# Side-chain replacements in a minibinder against a DUF192 protein

The target is a DUF192 domain-containing protein from Notoadmittedly-abbreviated form.

Target sequence (Notoacmeibacter, possibly a single domain): MPAPGEPMILSTDPVPLTVEGRDDIAIMVEIATTPVETAAGLMFRKQMDNDHGMLFAFDRESRRSFWMRNTVMPLDIIFVRADGKVDSIRRGKPLDETPLRSDGKVRYVLELKAGQADAFGIEDGVVLRHPVIGG

Starting minibinder, 65 residues: MYSKEVVRDFAKEHMLDVEDLDEARELLKIIKKHLKEGKYSGLTKEGFEEFAKVFEELLEEKERQ

In silico complex, binder last:
Amino acid sequence: MPAPGEPMILSTDPVPLTVEGRDDIAIMVEIATTPVETAAGLMFRKQMDNDHGMLFAFDRESRRSFWMRNTVMPLDIIFVRADGKVDSIRRGKPLDETPLRSDGKVRYVLELKAGQADAFGIEDGVVLRHPVIGG
Amino acid sequence: MYSKEVVRDFAKEHMLDVEDLDEARELLKIIKKHLKEGKYSGLTKEGFEEFAKVFEELLEEKERQ
């Protein structure tokens, strides 16, 4: 059982994240950048809109490992290369501490409610767009 | 506010994520810079100090392996 805690709530960025070639898709994101923000992530978050996510932005490309410790909402974890191309996608099971790893080197991670990557047509090789990506 | 236990989990998650010791050392530098600058990202100073302490301890353990 995870320790009780409050979810971190960041401001929703005014610019939506989009999928190249899909003008009908707009994903509203909170953007996590600091060491505390990227560690806290969606821990303790109990609900989130289907068109909402958290975009994690790192300083460099690296192979990355994420886990669902303290994370009660099932997630799609989308690993994204520096150029915005999706590297790999994992399903995060609530509270599962088994590491979820990117296939290759990535600079961003997008977390959505489980099922939403598929609903938005996000799969390996799809290009995601946001001003933070490539910045 | 997050408990000490959750703050320690933050450090563990980063240690899980770093690819090698060089990345961990660079991250520790960033964490210490934020501590100096008072940039606690919503933690108390004490909470951020615990985060930094645990990450450094985990790095020291990894360096001994």

The site centres on a helical stretch of the target, Pro35 to Ala40, whose exposed Pro35 and Val36 meet nonpolar side chains from the binder's three helices. Target loops around it supply Met43, Phe44, Phe58, Phe66 and Trp67, along with the positively charged Arg60, Arg64, Arg69 and Arg101.

All structures and binding effects here are computed rather than measured. Each mutant is made from the best binder so far, called the parent, and compared with it.

## 1. Glu23His

Problem: Is Glu23His predicted to compromise binding?

Solution: Yes, severely. In the parent, Glu23 on helix 2 lies against target Arg60 and hydrogen-bonds to target Ser62. The mutant cannot be placed reliably on the target, so its contacts are unknown. A mostly neutral ring probably suits this arginine-rich patch less than a long acidic side chain does.

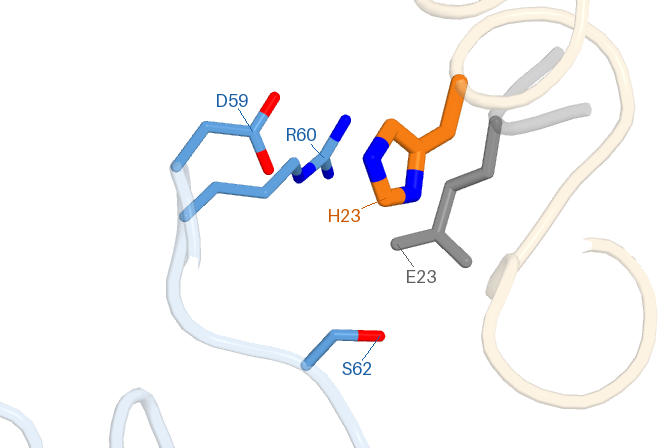
Glu23His, with the old side chain in gray, the new one in orange, and target Asp59, Arg60 and Ser62 in blue. These views use one predicted model apiece and draw its polar contacts as dashes; a bond that most other predictions lack is treated as absent in the text.

## 2. Phe51Ile

Problem: True or false: Phe51Ile weakens predicted binding.

Solution: True, and by a wide margin. Binder Phe51, on helix 3, covers target Pro35 and Val36. No dependable complex emerges with isoleucine, whose shorter, branched side chain may be unable to span that nonpolar surface.

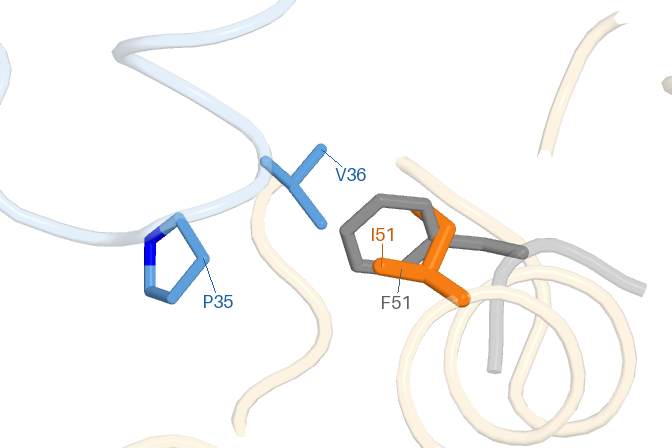
Phe51Ile beside target Pro35 and Val36.

## 3. Phe51Leu

Problem: Pick the word for the Phe51Leu mutant's predicted binding: stronger or weaker?

Solution: Much weaker. Leucine keeps the position facing target Pro35 and Val36 hydrophobic, yet the binder's placement is again uncertain. Together, the two mutants suggest that the size or flat face of the ring matters.

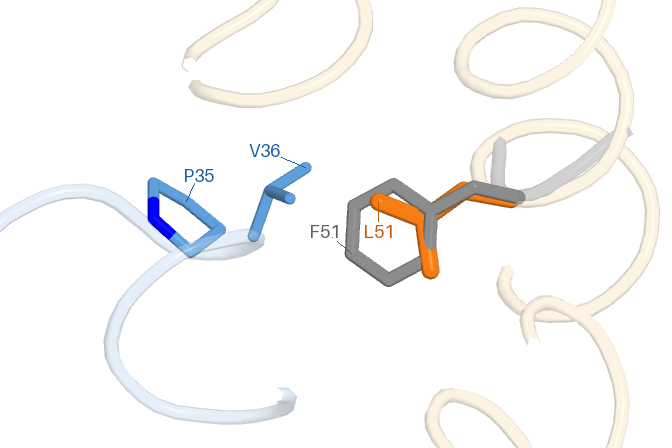
Phe51Leu laid onto the parent's pose, with target Pro35 and Val36.

## 4. Leu27Met

Problem: Is the Leu27Met mutant expected to hold the target more tightly?

Solution: Seemingly not; its modelled grip loosens sharply. Binder Leu27, on helix 2, rests against target Pro35. Methionine is similarly nonpolar, though unbranched and more flexible. With no trustworthy model of the mutant complex, contacts cannot explain so large a loss.

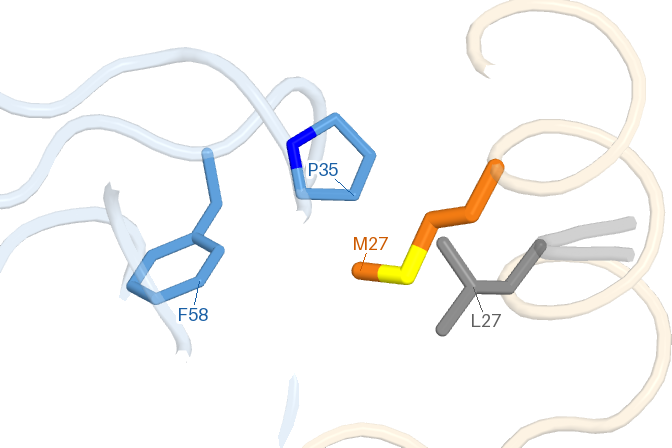
Leu27Met near target Pro35 and Phe58.

## 5. Asp9Ser

Problem: Tell me if Asp9Ser compromises predicted binding.

Solution: Yes, badly. Binder Asp9, on helix 1, forms a salt bridge with target Arg69 and a hydrogen bond with target Asn70. The mutant's position is unresolved, but neutral serine cannot form a salt bridge, a likely source of the loss.

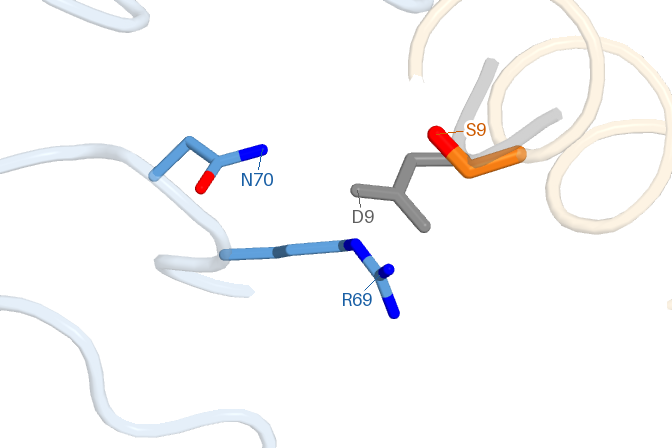
Asp9Ser beside target Arg69 and Asn70.

## 6. Ser41Asn

Problem: True or false: Ser41Asn is predicted to make a weaker binder.

Solution: True, it is computed to be far weaker. Ser41, in a binder loop, hydrogen-bonds to target Thr34 and touches target Val36. The mutant finds no convincing fit, perhaps because the larger amide cannot sit where the small hydroxyl does.

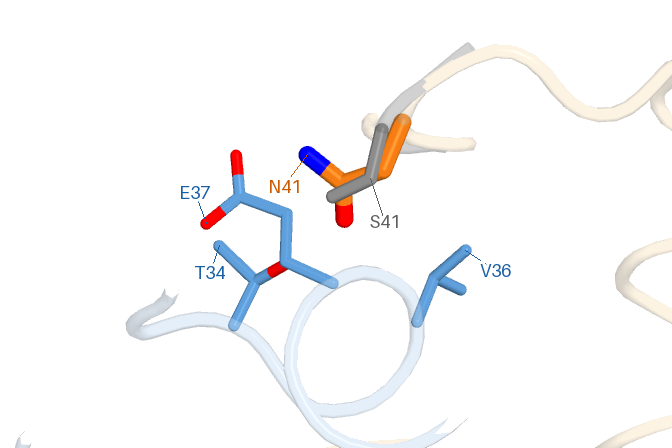
Ser41Asn with target Thr34, Val36 and Glu37.

## 7. Asp9Trp

Problem: Is the Asp9Trp mutant's computed binding stronger or weaker?

Solution: Far weaker, and the modelled arrangement is unreliable. Tryptophan can in principle stack against arginine, but that apparently does not make up for the aspartate's bonds to target Arg69 and Asn70. Like serine, it removes the negative charge.

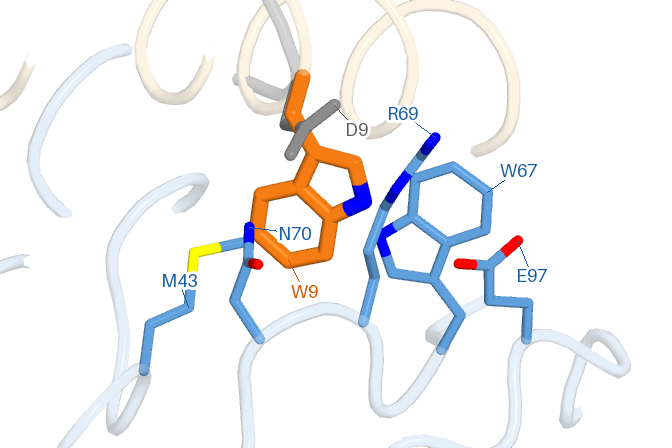
Asp9Trp laid onto the parent's pose, among target Met43, Trp67, Arg69 and Asn70.

## 8. Tyr2Leu

Problem: Does the Tyr2Leu mutant hold on more tightly in the prediction?

Solution: Seemingly not; its predicted hold is far looser. Tyr2, in the binder's N-terminal loop, hydrogen-bonds to the backbone of target Glu6 and Met8 and leans on target Glu6 and Phe44. No clear binding mode emerges with leucine, which lacks both ring and hydroxyl. Either could matter.

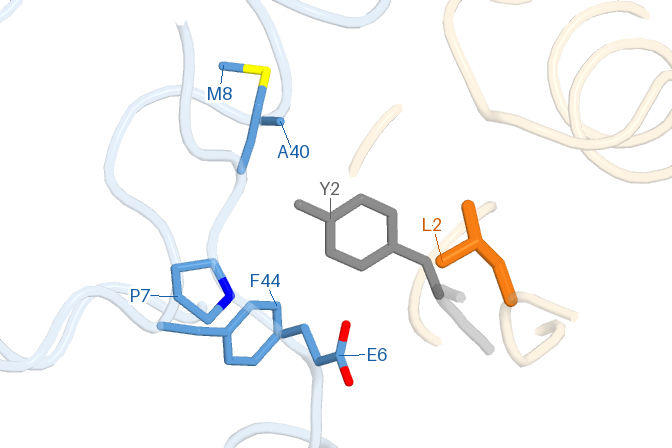
Tyr2Leu laid onto the parent's pose, near target Glu6, Met8 and Phe44.

## 9. Glu19Phe

Problem: Is Glu19Phe expected to compromise binding?

Solution: Yes, heavily. Glu19, in the loop after the binder's first helix, hydrogen-bonds to target Ser62. The mutant's contacts cannot be assigned, but a phenyl ring cannot make that bond and is probably a poor match for these polar surroundings.

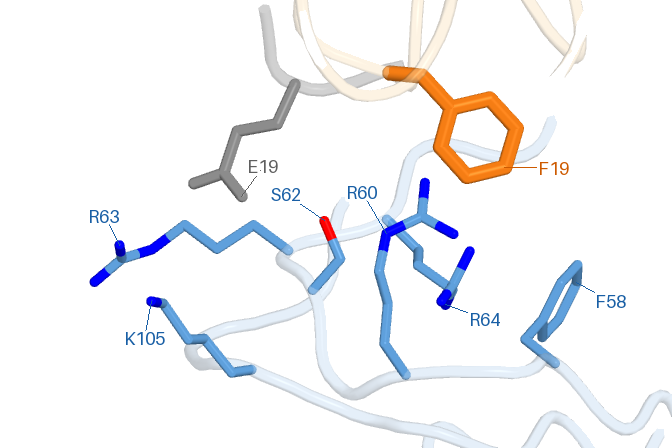
Glu19Phe laid onto the parent's pose, near target Arg60, Ser62 and Arg64.

## 10. Tyr2Val

Problem: True or false: Tyr2Val weakens modelled binding.

Solution: True, greatly. Like leucine, valine leaves the complex poorly defined. It presumably cannot replace tyrosine's reach to target Phe44 or its hydrogen bonds to the target backbone.

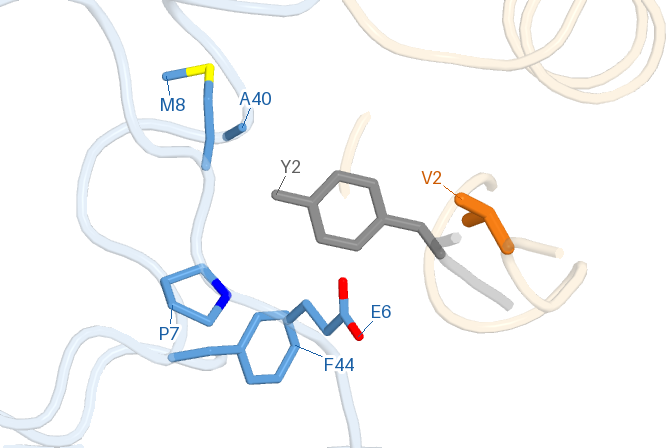
Tyr2Val laid onto the parent's pose, near target Glu6, Met8 and Phe44.

## 11. Ser41Gly

Problem: Which describes the Ser41Gly mutant's predicted binding: stronger or weaker?

Solution: Weaker. Glycine loses the hydrogen bond to target Thr34 and only grazes target Val36. Elsewhere, binder Glu23 no longer rests on target Arg60. Alongside the asparagine result, this suggests the position needs a small side chain that can hydrogen-bond. The starting design remains the parent.

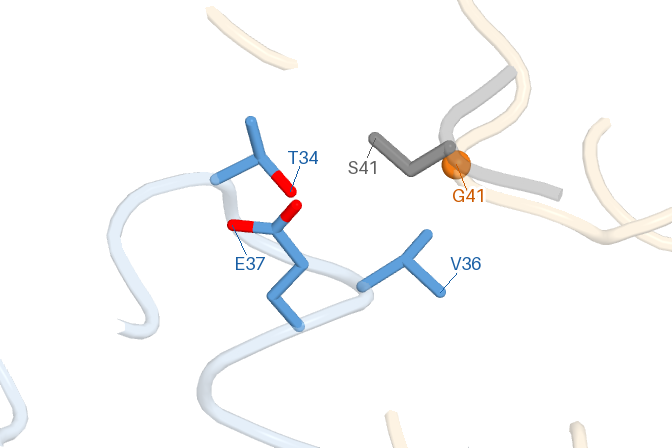
Ser41Gly with target Thr34, Val36 and Glu37.

## 12. Asp17Gln

Problem: Is the Asp17Gln mutant predicted to grip the target more tightly?

Solution: Seemingly yes, by a large margin. Binder Asp17, at the end of helix 1, forms a salt bridge with target Arg64 and a hydrogen bond to the backbone of target Ser65. Glutamine instead hydrogen-bonds to the side chain and backbone of target Thr38 and nestles against target Phe58 and Phe66, while its own backbone bonds to target Arg64. The longer, neutral amide appears to suit a partly aromatic recess with polar partners inside.

Other contacts shift too. Binder Glu19 gains a salt bridge with target Arg101, and binder Glu13 now touches target Met43 and hydrogen-bonds to target Trp67. Some nonpolar contact with target Val36 and Trp67 is lost. This mutant becomes the parent.

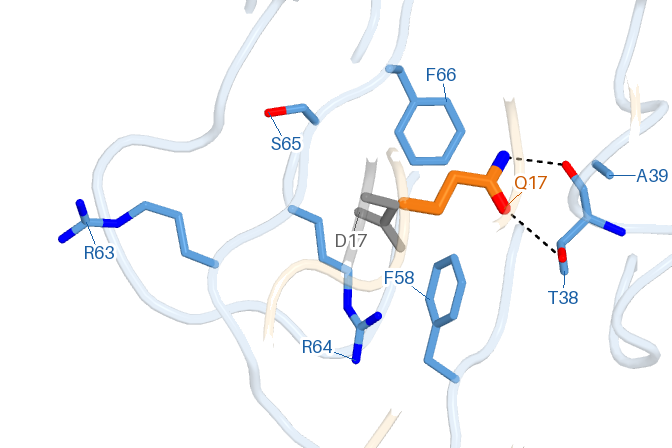
Asp17Gln among target Thr38, Phe58, Arg64, Ser65 and Phe66.

## 13. Glu23Asp

Problem: Tell me if Glu23Asp compromises computed binding.

Solution: Yes, it does. In the new parent, Glu23 lies along target Arg60 and forms a salt bridge with target Arg64. The shorter aspartate pairs with Arg60 instead, and binder Asp20 loses its own bridge to that arginine. Reach therefore seems to matter as well as charge.

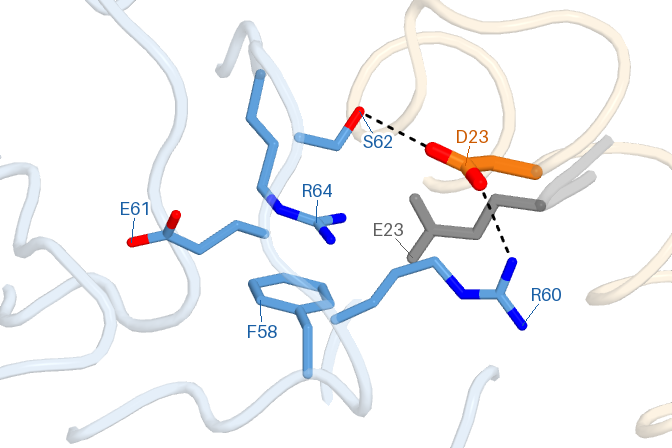
Glu23Asp near target Arg60, Ser62 and Arg64.

## 14. Asp9Asn

Problem: True or false: Asp9Asn lowers predicted affinity.

Solution: True, steeply. Asparagine still touches target Arg69, but the salt bridge is gone, as is the hydrogen bond to target Asn70. Binder Glu13 also shifts from target Met43 toward target Trp67. Because asparagine nearly matches aspartate in shape, this is the clearest sign that position 9 depends on its charge.

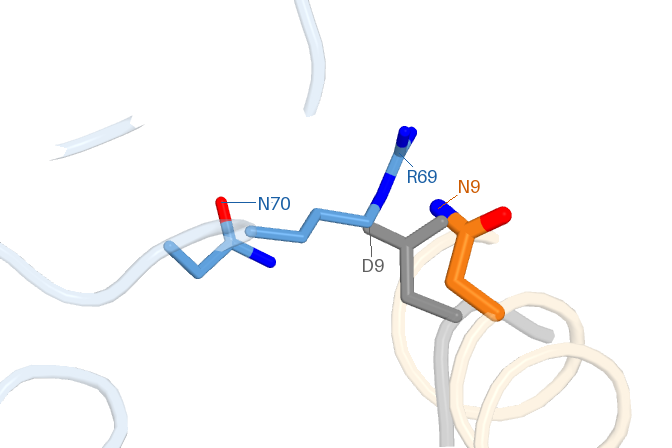
Asp9Asn beside target Arg69 and Asn70.

## 15. Gln17Ser

Problem: Pick the word for the Gln17Ser mutant's modelled binding: stronger or weaker?

Solution: Much weaker. Serine retains contact with target Phe58 and Phe66 and the backbone bond to target Arg64, but loses the hold on target Thr38. It is probably too short to make glutamine's hydrogen bonds there.

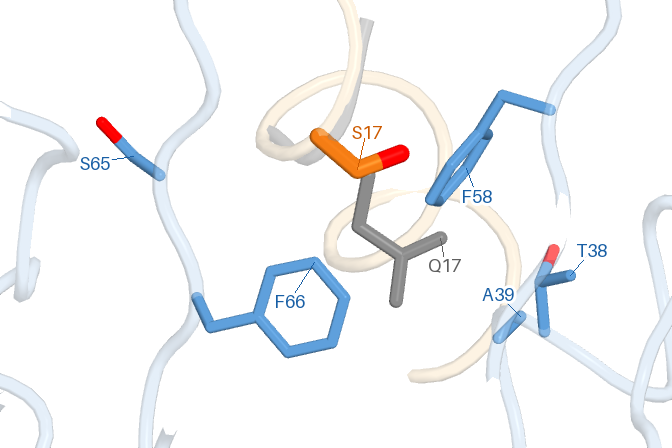
Gln17Ser among target Thr38, Phe58 and Phe66.

## 16. Ile30Tyr

Problem: Is the Ile30Tyr mutant expected to hold on more tightly?

Solution: Seemingly not; its predicted grip loosens. In the parent, Ile30 on helix 2 just brushes target Asp59, whereas tyrosine settles against target Pro35. That apparent gain in contact does not explain the result.

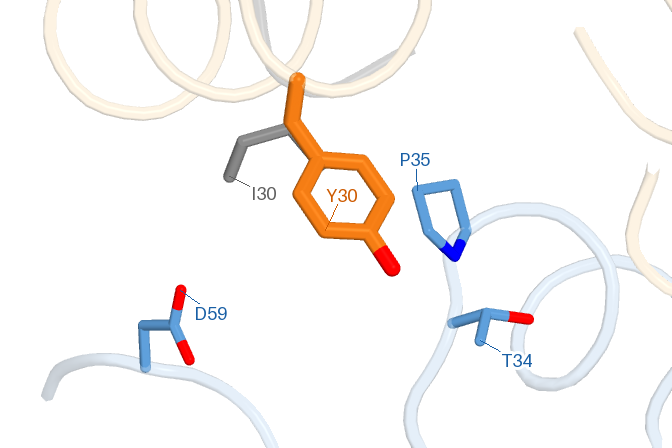
Ile30Tyr with target Thr34, Pro35 and Asp59.

## 17. Glu13Ser

Problem: Does Glu13Ser compromise predicted binding?

Solution: It doesn't; predicted binding strengthens. Binder Glu13, on helix 1, contacts target Ala39 and Met43 and hydrogen-bonds to target Trp67. Serine gives up Met43 but keeps the rest, and also sits against the Trp67 ring.

Nearby, binder Lys12 now rests on target Trp67 and is no longer close to the like charge of target Arg69, which gains a salt bridge with binder Glu5. A small polar residue may let the helix seat more comfortably. This mutant, which retains Gln17, becomes the parent.

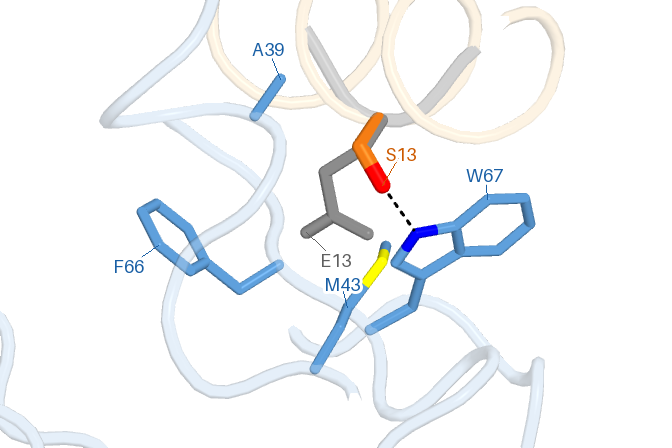
Glu13Ser among target Ala39, Met43 and Trp67.

## 18. Leu27Gln

Problem: True or false: Leu27Gln is predicted to make a weaker binder.

Solution: False, it is predicted to make a stronger one. Leu27 in this parent only skims target Pro35, and glutamine makes similarly faint contact with target Pro35 and Asp59. Elsewhere, binder Ile30 and His34 come to rest on target Pro35 and Thr34, respectively. Binder Leu16 leaves target Phe66 and gains a main-chain hydrogen bond with target Ser65.

The benefit may thus be indirect. Since the similarly sized methionine fares badly, polarity could help, although that mutant has a different parent. Leu27Gln is kept.

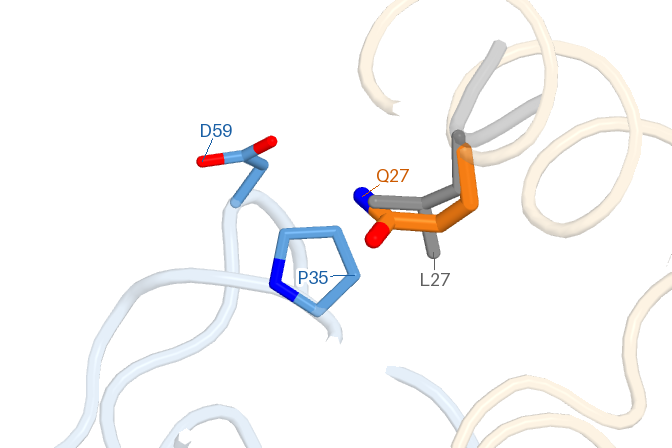
Leu27Gln near target Pro35 and Asp59.

## The best design and what the target wants

The best design is Glu13Ser+Asp17Gln+Leu27Gln, predicted to bind far better than the starting design and modelled with a well-defined interface.

Final sequence: MYSKEVVRDFAKSHMLQVEDLDEAREQLKIIKKHLKEGKYSGLTKEGFEEFAKVFEELLEEKERQ

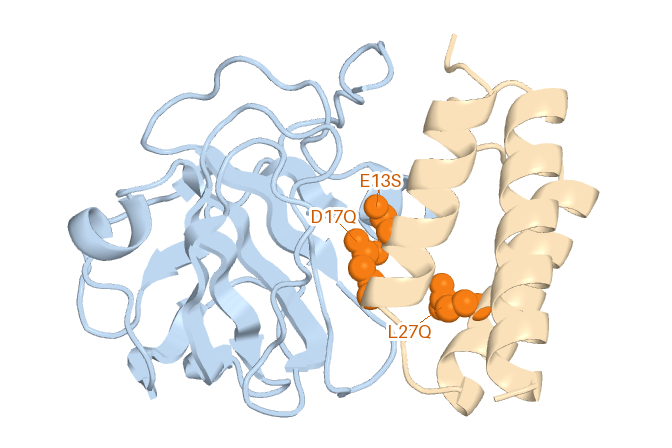
The final complex, with the target in pale blue, the binder in pale orange and the side chains that differ from the start as orange spheres.

Along the binder's first helix, the predictions favor aspartate at 9 for target Arg69 and Asn70, a small hydroxyl at 13 beside target Trp67, and glutamine at 17 to reach target Thr38 next to Phe58 and Phe66. Elsewhere in the binder they favor tyrosine at 2 for the target backbone, glutamate at 23 for target Arg64, and serine at 41 for target Thr34. Binder Phe51 covers the target's Pro35 and Val36 patch together with binder Ile30, Ile31, Leu43 and Phe48, while glutamine suits position 27 at its edge in the final design.

The predictions argue against removing the charge at binder position 9, swapping the rings at 2 or 51 for aliphatic side chains, shortening 17 or 23, and enlarging or deleting the side chain at 41. They also disfavor phenylalanine at 19, histidine at 23, methionine at 27 and tyrosine at 30. Overall, they favor nonpolar cover over the target's helix, surrounded by polar and acidic side chains of the length their partners require.